# Designing a minibinder for 3-hydroxyacyl-CoA dehydrogenase

The target is 3-hydroxyacyl-CoA dehydrogenase from Microbacteriaceae.

Target sequence: MSLPLSAFDYRTLPLEAPALAKQEPVTTFFAPQPTARADLPDPEPVLARLTLLALEILEGSREIDQIARWLDDAVYRQLHKRVVLAARTRSLQGRSPRRVPFTLGRVVITEPRDGVVEGVVLVHARVRTRAVAIRLEGFDSRWRATAINVL

Starting binder: DEDDYWKKLPAYVKPMLDFYDKFRKKADDDDDDDDDDDDDKKISKDKAKELIKKFEKLRKKFSKDNPEAAKMAVRVLKAIIADFFKIDVQ

This is the structural model for those sequences.
């Protein structure tokens, strides 16, 4: 069974976004502003570093507060919950925190829009390969992680 | 989470990573005993094409069931390709 390739159903295609009551006026000048990509540093080192630090944090060998300034509040809370669960699991298994050797693959970066990057890094440990996906958004001339997924 | 998106994402991506990990470790050898290696031997160009075709079929299946998982699978595939060929993939 094949579907027509060019069958855009114009009746179901949204033609325009919902109407916005009004534009943001001069007052947005005082609110924090997204930073254009041209004004942001190279994201690759940040993505690689955050990958390493997040893994160490999850294994219990590094404190989450050491990267807190790089995380938005939602990511921090999500990661902290994962850290608590991981620590409980290690304790139930009679294990203690330790650094596990691994190597990182290249950071594969896409830029879905200006000032937003999404990176995926492969992590090779002895037993298995994992992936870490991170989204960075530019804010006040700095990258901030708005998503971290350890896969 | 109500959507279960975050809980289901590893299940879609994990088979790709597991397959690649075995593939990478077995560069010339099917034995797991001596698989930690230096620059593992690269796979022939024909086998790389076959790997990409296999993953593309998986991505298409996931696109119908879970579009966000399909997007993540593409991102992971790009990372696998970059790792295997030691190149920068956009």
């Amino acid at each position: 069974m094949s579907l027509p390739l060019s069958a855009f159903d114009y009746r179901t295609l949204p033609l325009e976004a919902p109407a916005l009551a009004k534009q943001e006026p001069v007052t947005t000048f005082f609110a924090p502003q997204p930073t254009a990509r041209a004004d942001l540093p190279d994201p690759e080192p940040v993505l690689a570093r955050l990958t390493l630090l997040a893994l160490e944090i999850l294994e219990g060998s590094r404190e989450i507060d050491q990267i807190a300034r790089w995380l938005d509040d939602a990511v921090y809370r999500q990661l902290h919950k994962r850290v608590v669960l991981a620590a409980r699991t290690r304790s139930l298994q009679g294990r203690s925190p330790r650094r596990v050797p691994f190597t990182l693959g290249r950071v594969v970066i896409t830029e879905p829009r200006d000032g937003v990057v999404e990176g995926v890094v492969l992590v090779h440990a002895r037993v298995r390969t994992r992936a870490v996906a991170i989204r960075l958004e530019g804010f006040d001339s700095r990258w901030r992680a708005t998503a971290i997924n350890v896969l | 989470d109500e959507d279960d998106y975050w809980k289901k994402l590893p299940a879609y991506v994990k088979p790709m990573l597991d397959f690649y990990d075995k593939f990478r470790k077995k560069a010339d050898d099917d034995d797991d005993d001596d698989d930690d290696d230096d620059d593992d031997k690269k796979i022939s160009k024909d086998k790389a094409k076959e790997l990409i075709k296999k993953f593309e079929k998986l991505r298409k299946k996931f696109s119908k069931d879970n579009p966000e998982a399909a997007k993540m699978a593409v991102r992971v595939l790009k990372a696998i390709i970059a790792d295997f060929f030691k190149i920068d993939v956009q």

All structures and binding outcomes here are computed predictions, not assay measurements.

## Round 1: R24H

Can R24H be regarded as beneficial for engaging the target? No, it is predicted to be detrimental. In binder helix 1, R24 rests against target H124, while the shorter histidine finds no steady partner. The binder also shifts, and its D83 loses a hydrogen bond to H124. The starting binder remains the working design.

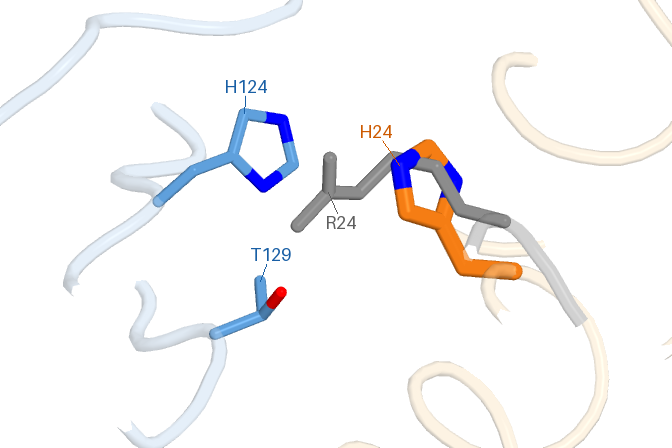
R24H near target H124 and T129, with the old side chain gray, the new one orange and target residues blue. Only one of the repeated predictions is pictured each time, with dashes for its possible hydrogen bonds; a bond that most other predictions lack is treated as absent in the text.

## Round 2: K26R, A48K and I87V

Will the target be bound less tightly after K26R, A48K and I87V? No, about equally tightly in the prediction, and they are not kept. Binder positions 26 (helix 1) and 48 (helix 2) make no lasting target contact, and loop position 87 only grazes target R106 with either side chain.

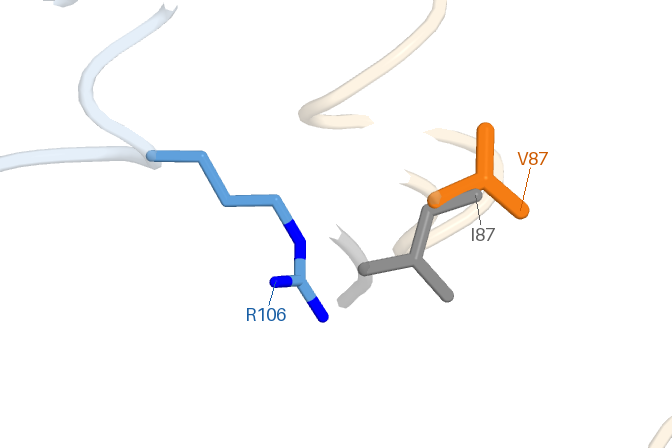
I87V beside target R106.

## Round 3: D83R

Is D83R deleterious to binding? Yes, predicted binding is far worse. D83, in binder helix 3, lies against target L122 and hydrogen-bonds to H124. With arginine, the binder cannot be placed reliably. A long, positive side chain probably suits this spot near target R106 poorly.

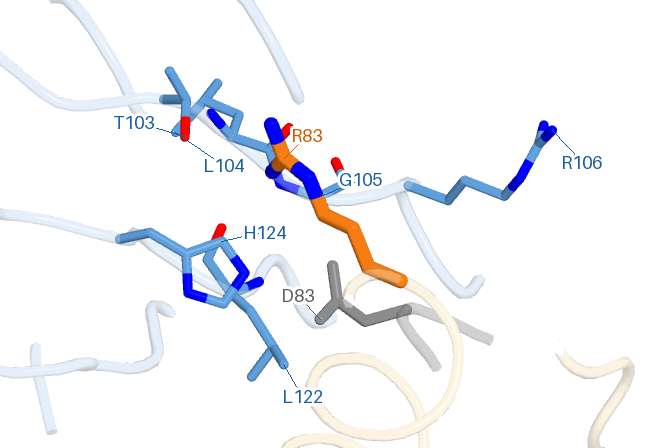
D83R laid onto the earlier pose, near target R106, L122 and H124.

## Round 4: R75S and V89I

Can R75S and V89I be considered beneficial? No, the pair is computed to be detrimental. R75, in binder helix 3, forms a salt bridge with target E118, touches V120 and hydrogen-bonds to the G119 backbone. Serine meets only target V108, and the binder shifts. Loop position 89 also loses its faint contact with V108, so the shortened side chain at 75 is only the likelier cause.

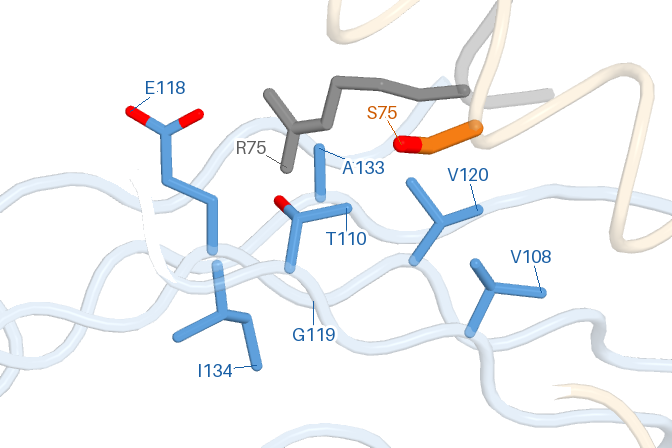
R75S among target V108, E118, G119 and V120.

## Round 5: D88E

Will the target be held less tightly after D88E? Yes, the predicted hold is weaker. This binder loop residue keeps its negative charge and skims target R106 in both forms, so the contacts do not explain the loss.

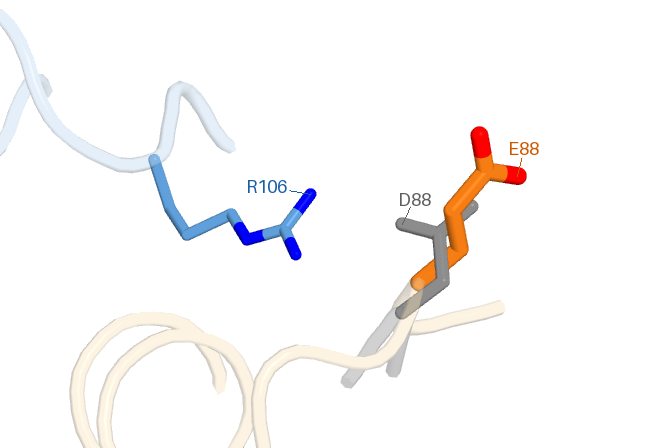
D88E near target R106, with the old binder laid onto the new pose.

## Round 6: K14Q

Is K14Q deleterious to binding? No, it is predicted to be neutral. K14, in binder helix 1, sits near target R128, another positive residue. Glutamine removes that pairing but only brushes target R128 and L151. The repulsion apparently costs little, and lysine stays.

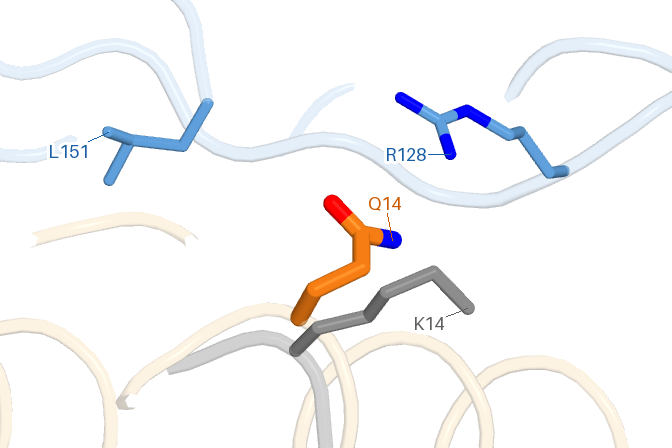
K14Q with target R128 and L151.

## Round 7: K14I, V76A and D83E

Do K14I, V76A and D83E benefit engagement of the target? No, they are predicted to be highly detrimental, leaving no trustworthy binding arrangement. Alanine trims binder V76, which lightly touches target V120 and L151, while glutamate lengthens the side chain that bonds to target H124. Either could matter, as could isoleucine at 14.

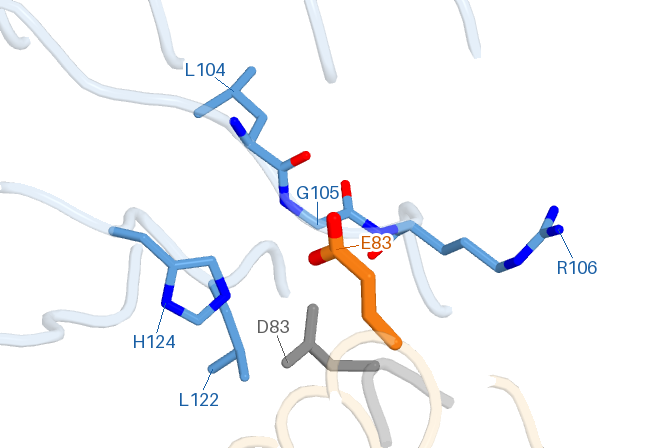
D83E laid onto the earlier pose, near target R106, L122 and H124.

## Round 8: Y20Q

Will binding be less tight after Y20Q? Yes, it is expected to weaken. Y20, in binder helix 1, makes only glancing contact with target L122 and H124, yet with glutamine the binder's placement becomes uncertain. Such light contacts offer little explanation.

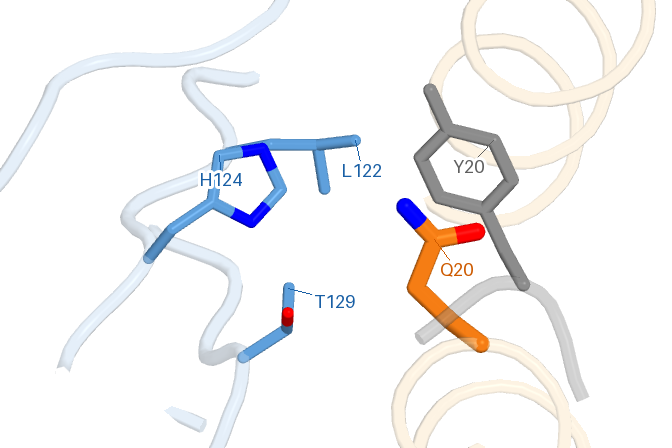
Y20Q near target L122, H124 and T129.

## Round 9: D21N and D29A

Are D21N and D29A deleterious to binding? No, they are predicted to be advantageous, and both helix 1 substitutions enter the working design. Binder D21 lies against target R128 and hydrogen-bonds to T129. Uncharged asparagine stays against R128 and bonds to the T129 backbone. The binder shifts, bringing its A82 and D83 into contact with target R106 and ending the close approach of its K14 to R128. Position 29 has no steady target contact, which suggests, without proving, that D21N matters more.

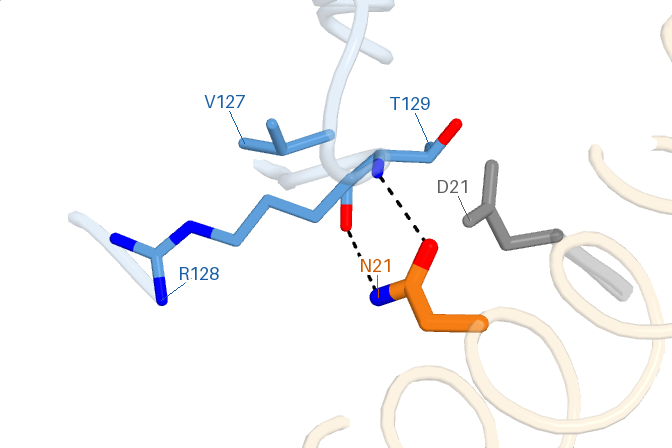
D21N beside target V127, R128 and T129.

## Round 10: Y20D and R75K

Can Y20D and R75K be regarded as beneficial? No, they are inconsequential in the prediction and are left behind. Binder position 20 trades packing against target T129 for a hydrogen bond to it, which may compensate for losing the ring. Position 75 now rests on target V108 and T110, and lysine, also long and positive, preserves those contacts.

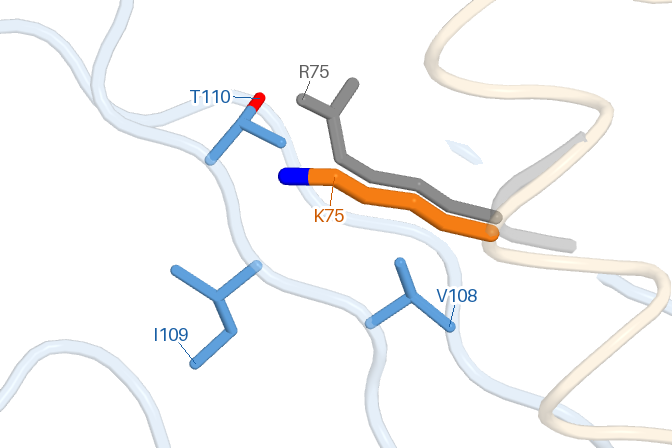
R75K over target V108, I109 and T110.

## Round 11: P10L

Will the target be bound less tightly after P10L? No, more tightly by prediction, so the substitution is kept. In binder helix 1, both proline and leucine sit against target N149 and L151. Elsewhere, binder W6 gains a hydrogen bond to target N149 and binder R75 gains one to the target's I109 backbone, although some helix 3 packing is lost. Leucine may fill the space better or let the helix settle more favorably.

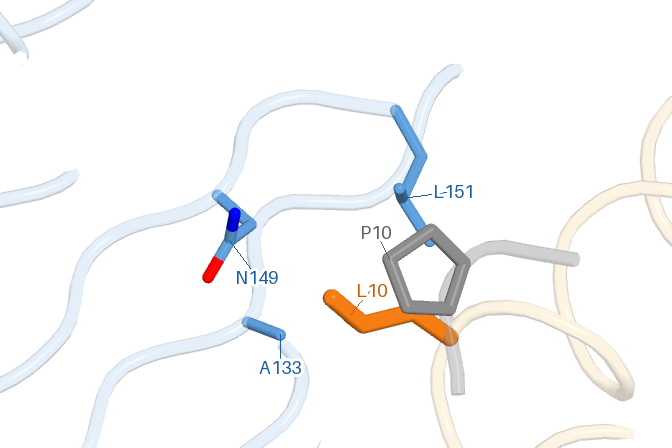
P10L near target A133, N149 and L151.

## Round 12: F62M, A82K and D83E

Are F62M, A82K and D83E deleterious? Yes, modelled binding worsens. Glutamate at binder position 83 retains the hydrogen bonds to target H124 and the R106 backbone, but loses aspartate's salt bridge with R106. Neighboring binder K82 puts a positive charge near that same arginine, while position 62, in helix 2, has no steady target contact. Poorer charge matching is a plausible cause.

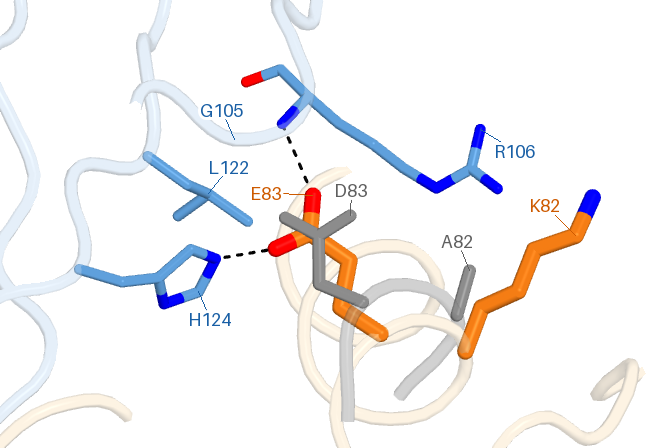
D83E and A82K near target G105, R106, L122 and H124.

## Round 13: R24K, M72I and I87T

Can R24K, M72I and I87T be counted as beneficial? No, they are predicted to be severely detrimental, and the binder sits differently. Binder position 24 exchanges hydrogen bonds with target A125, R126 and T129 for one with H124. In binder helix 3, M72 covers target V108, T110 and G119, whereas branched isoleucine merely skims A133, N149 and L151. A new backbone hydrogen bond from binder T87 to target R106 evidently cannot compensate. The blame cannot be assigned to any single substitution.

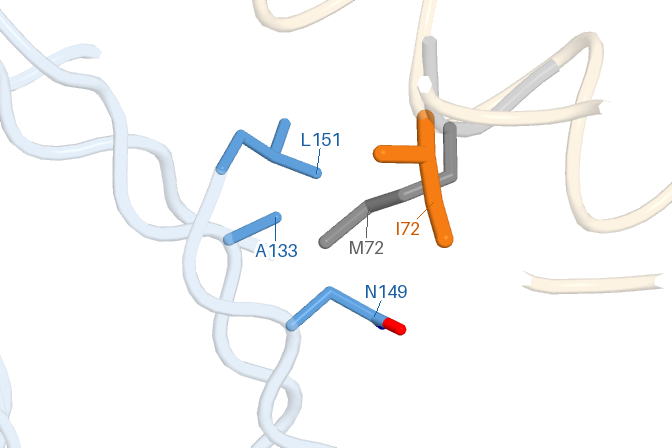
M72I near target A133, N149 and L151, with the old binder laid onto the new pose.

## Round 14: M72F, R75K and L77A

Will the target be held less tightly after M72F, R75K and L77A? No, the computed hold is tighter, and all three helix 3 substitutions join the working design. Phenylalanine keeps methionine's contacts with target V108, T110 and G119 and adds E118 and V120. Binder Y5 also gains a hydrogen bond to E118. Binder K75 stays on target V108 but loses the bond to I109, and position 77 remains off the interface. Broader aromatic packing may explain the gain, though M72F is not tested alone.

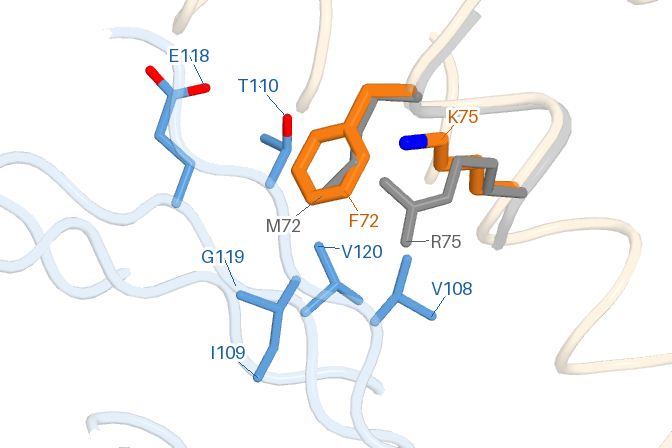
M72F and R75K over target V108, T110, E118, G119 and V120.

## Round 15: E68A and A82K

Are E68A and A82K deleterious to binding? No, they are predicted to be neutral, and neither is kept. In binder helix 3, position 68 has no lasting target contact, and either residue at 82 leans on target R106. This tolerance suggests that A82K alone may not account for the loss in round 12.

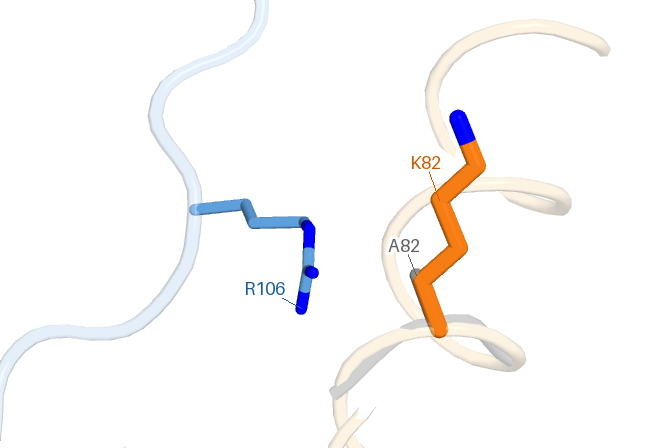
A82K beside target R106.

## Round 16: I80R

Can I80R be regarded as beneficial? No, it is predicted to be strongly detrimental. I80, in binder helix 3, makes hydrophobic contact with target L122. Arginine leaves no dependable placement, probably because burying a long, charged side chain there is costly.

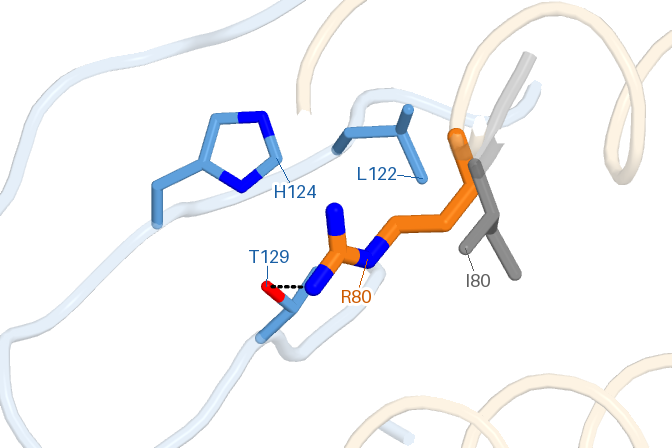
I80R near target L122, H124 and T129.

## What the target wants from a binder

The best design comes from round 14. It carries P10L, D21N, D29A, M72F, R75K and L77A, and is predicted to bind far better than the start, with a confidently modelled interface.

Final binder: DEDDYWKKLLAYVKPMLDFYNKFRKKADADDDDDDDDDDDKKISKDKAKELIKKFEKLRKKFSKDNPEAAKFAVKVAKAIIADFFKIDVQ

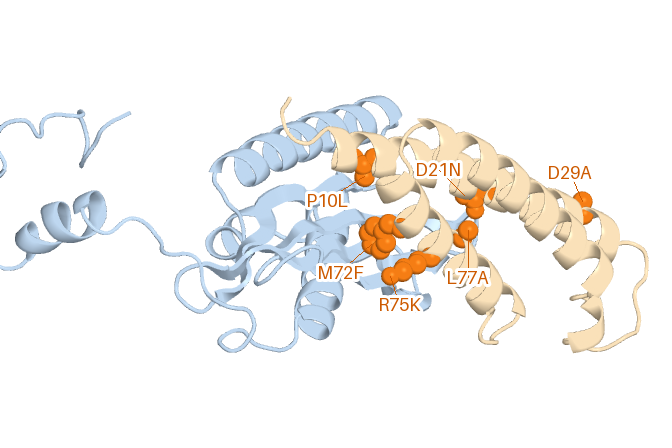
The final complex, with the target pale blue, the binder pale orange and side chains that differ from the start as orange spheres.

The predictions favor helices 1 and 3 lying across the target's strands, with hydrophobic packing flanked by polar bonds. On helix 1, binder W6 spans target E118, A133, I134, R135 and A147 and bonds to N149, while binder Y5 bonds to E118. Nonpolar binder L10, V13 and L17 gather around target L151. Binder Y20 and N21 meet target T129, with the neutral amide bonding to its backbone.

On helix 3, the predictions favor a broad hydrophobic residue at 72, joined by V76 over target V108 and V120, and nonpolar I80 against target L122. Binder A79 and A82 rest on target R106. Position 83 does best as aspartate, whose short acidic side chain engages both target R106 and H124.

The predictions argue most clearly against arginine at binder positions 80 and 83, and also against R24H, Y20Q and D88E in the starting design. D83E, R75S and M72I deserve caution, though each appears only in combination with other substitutions.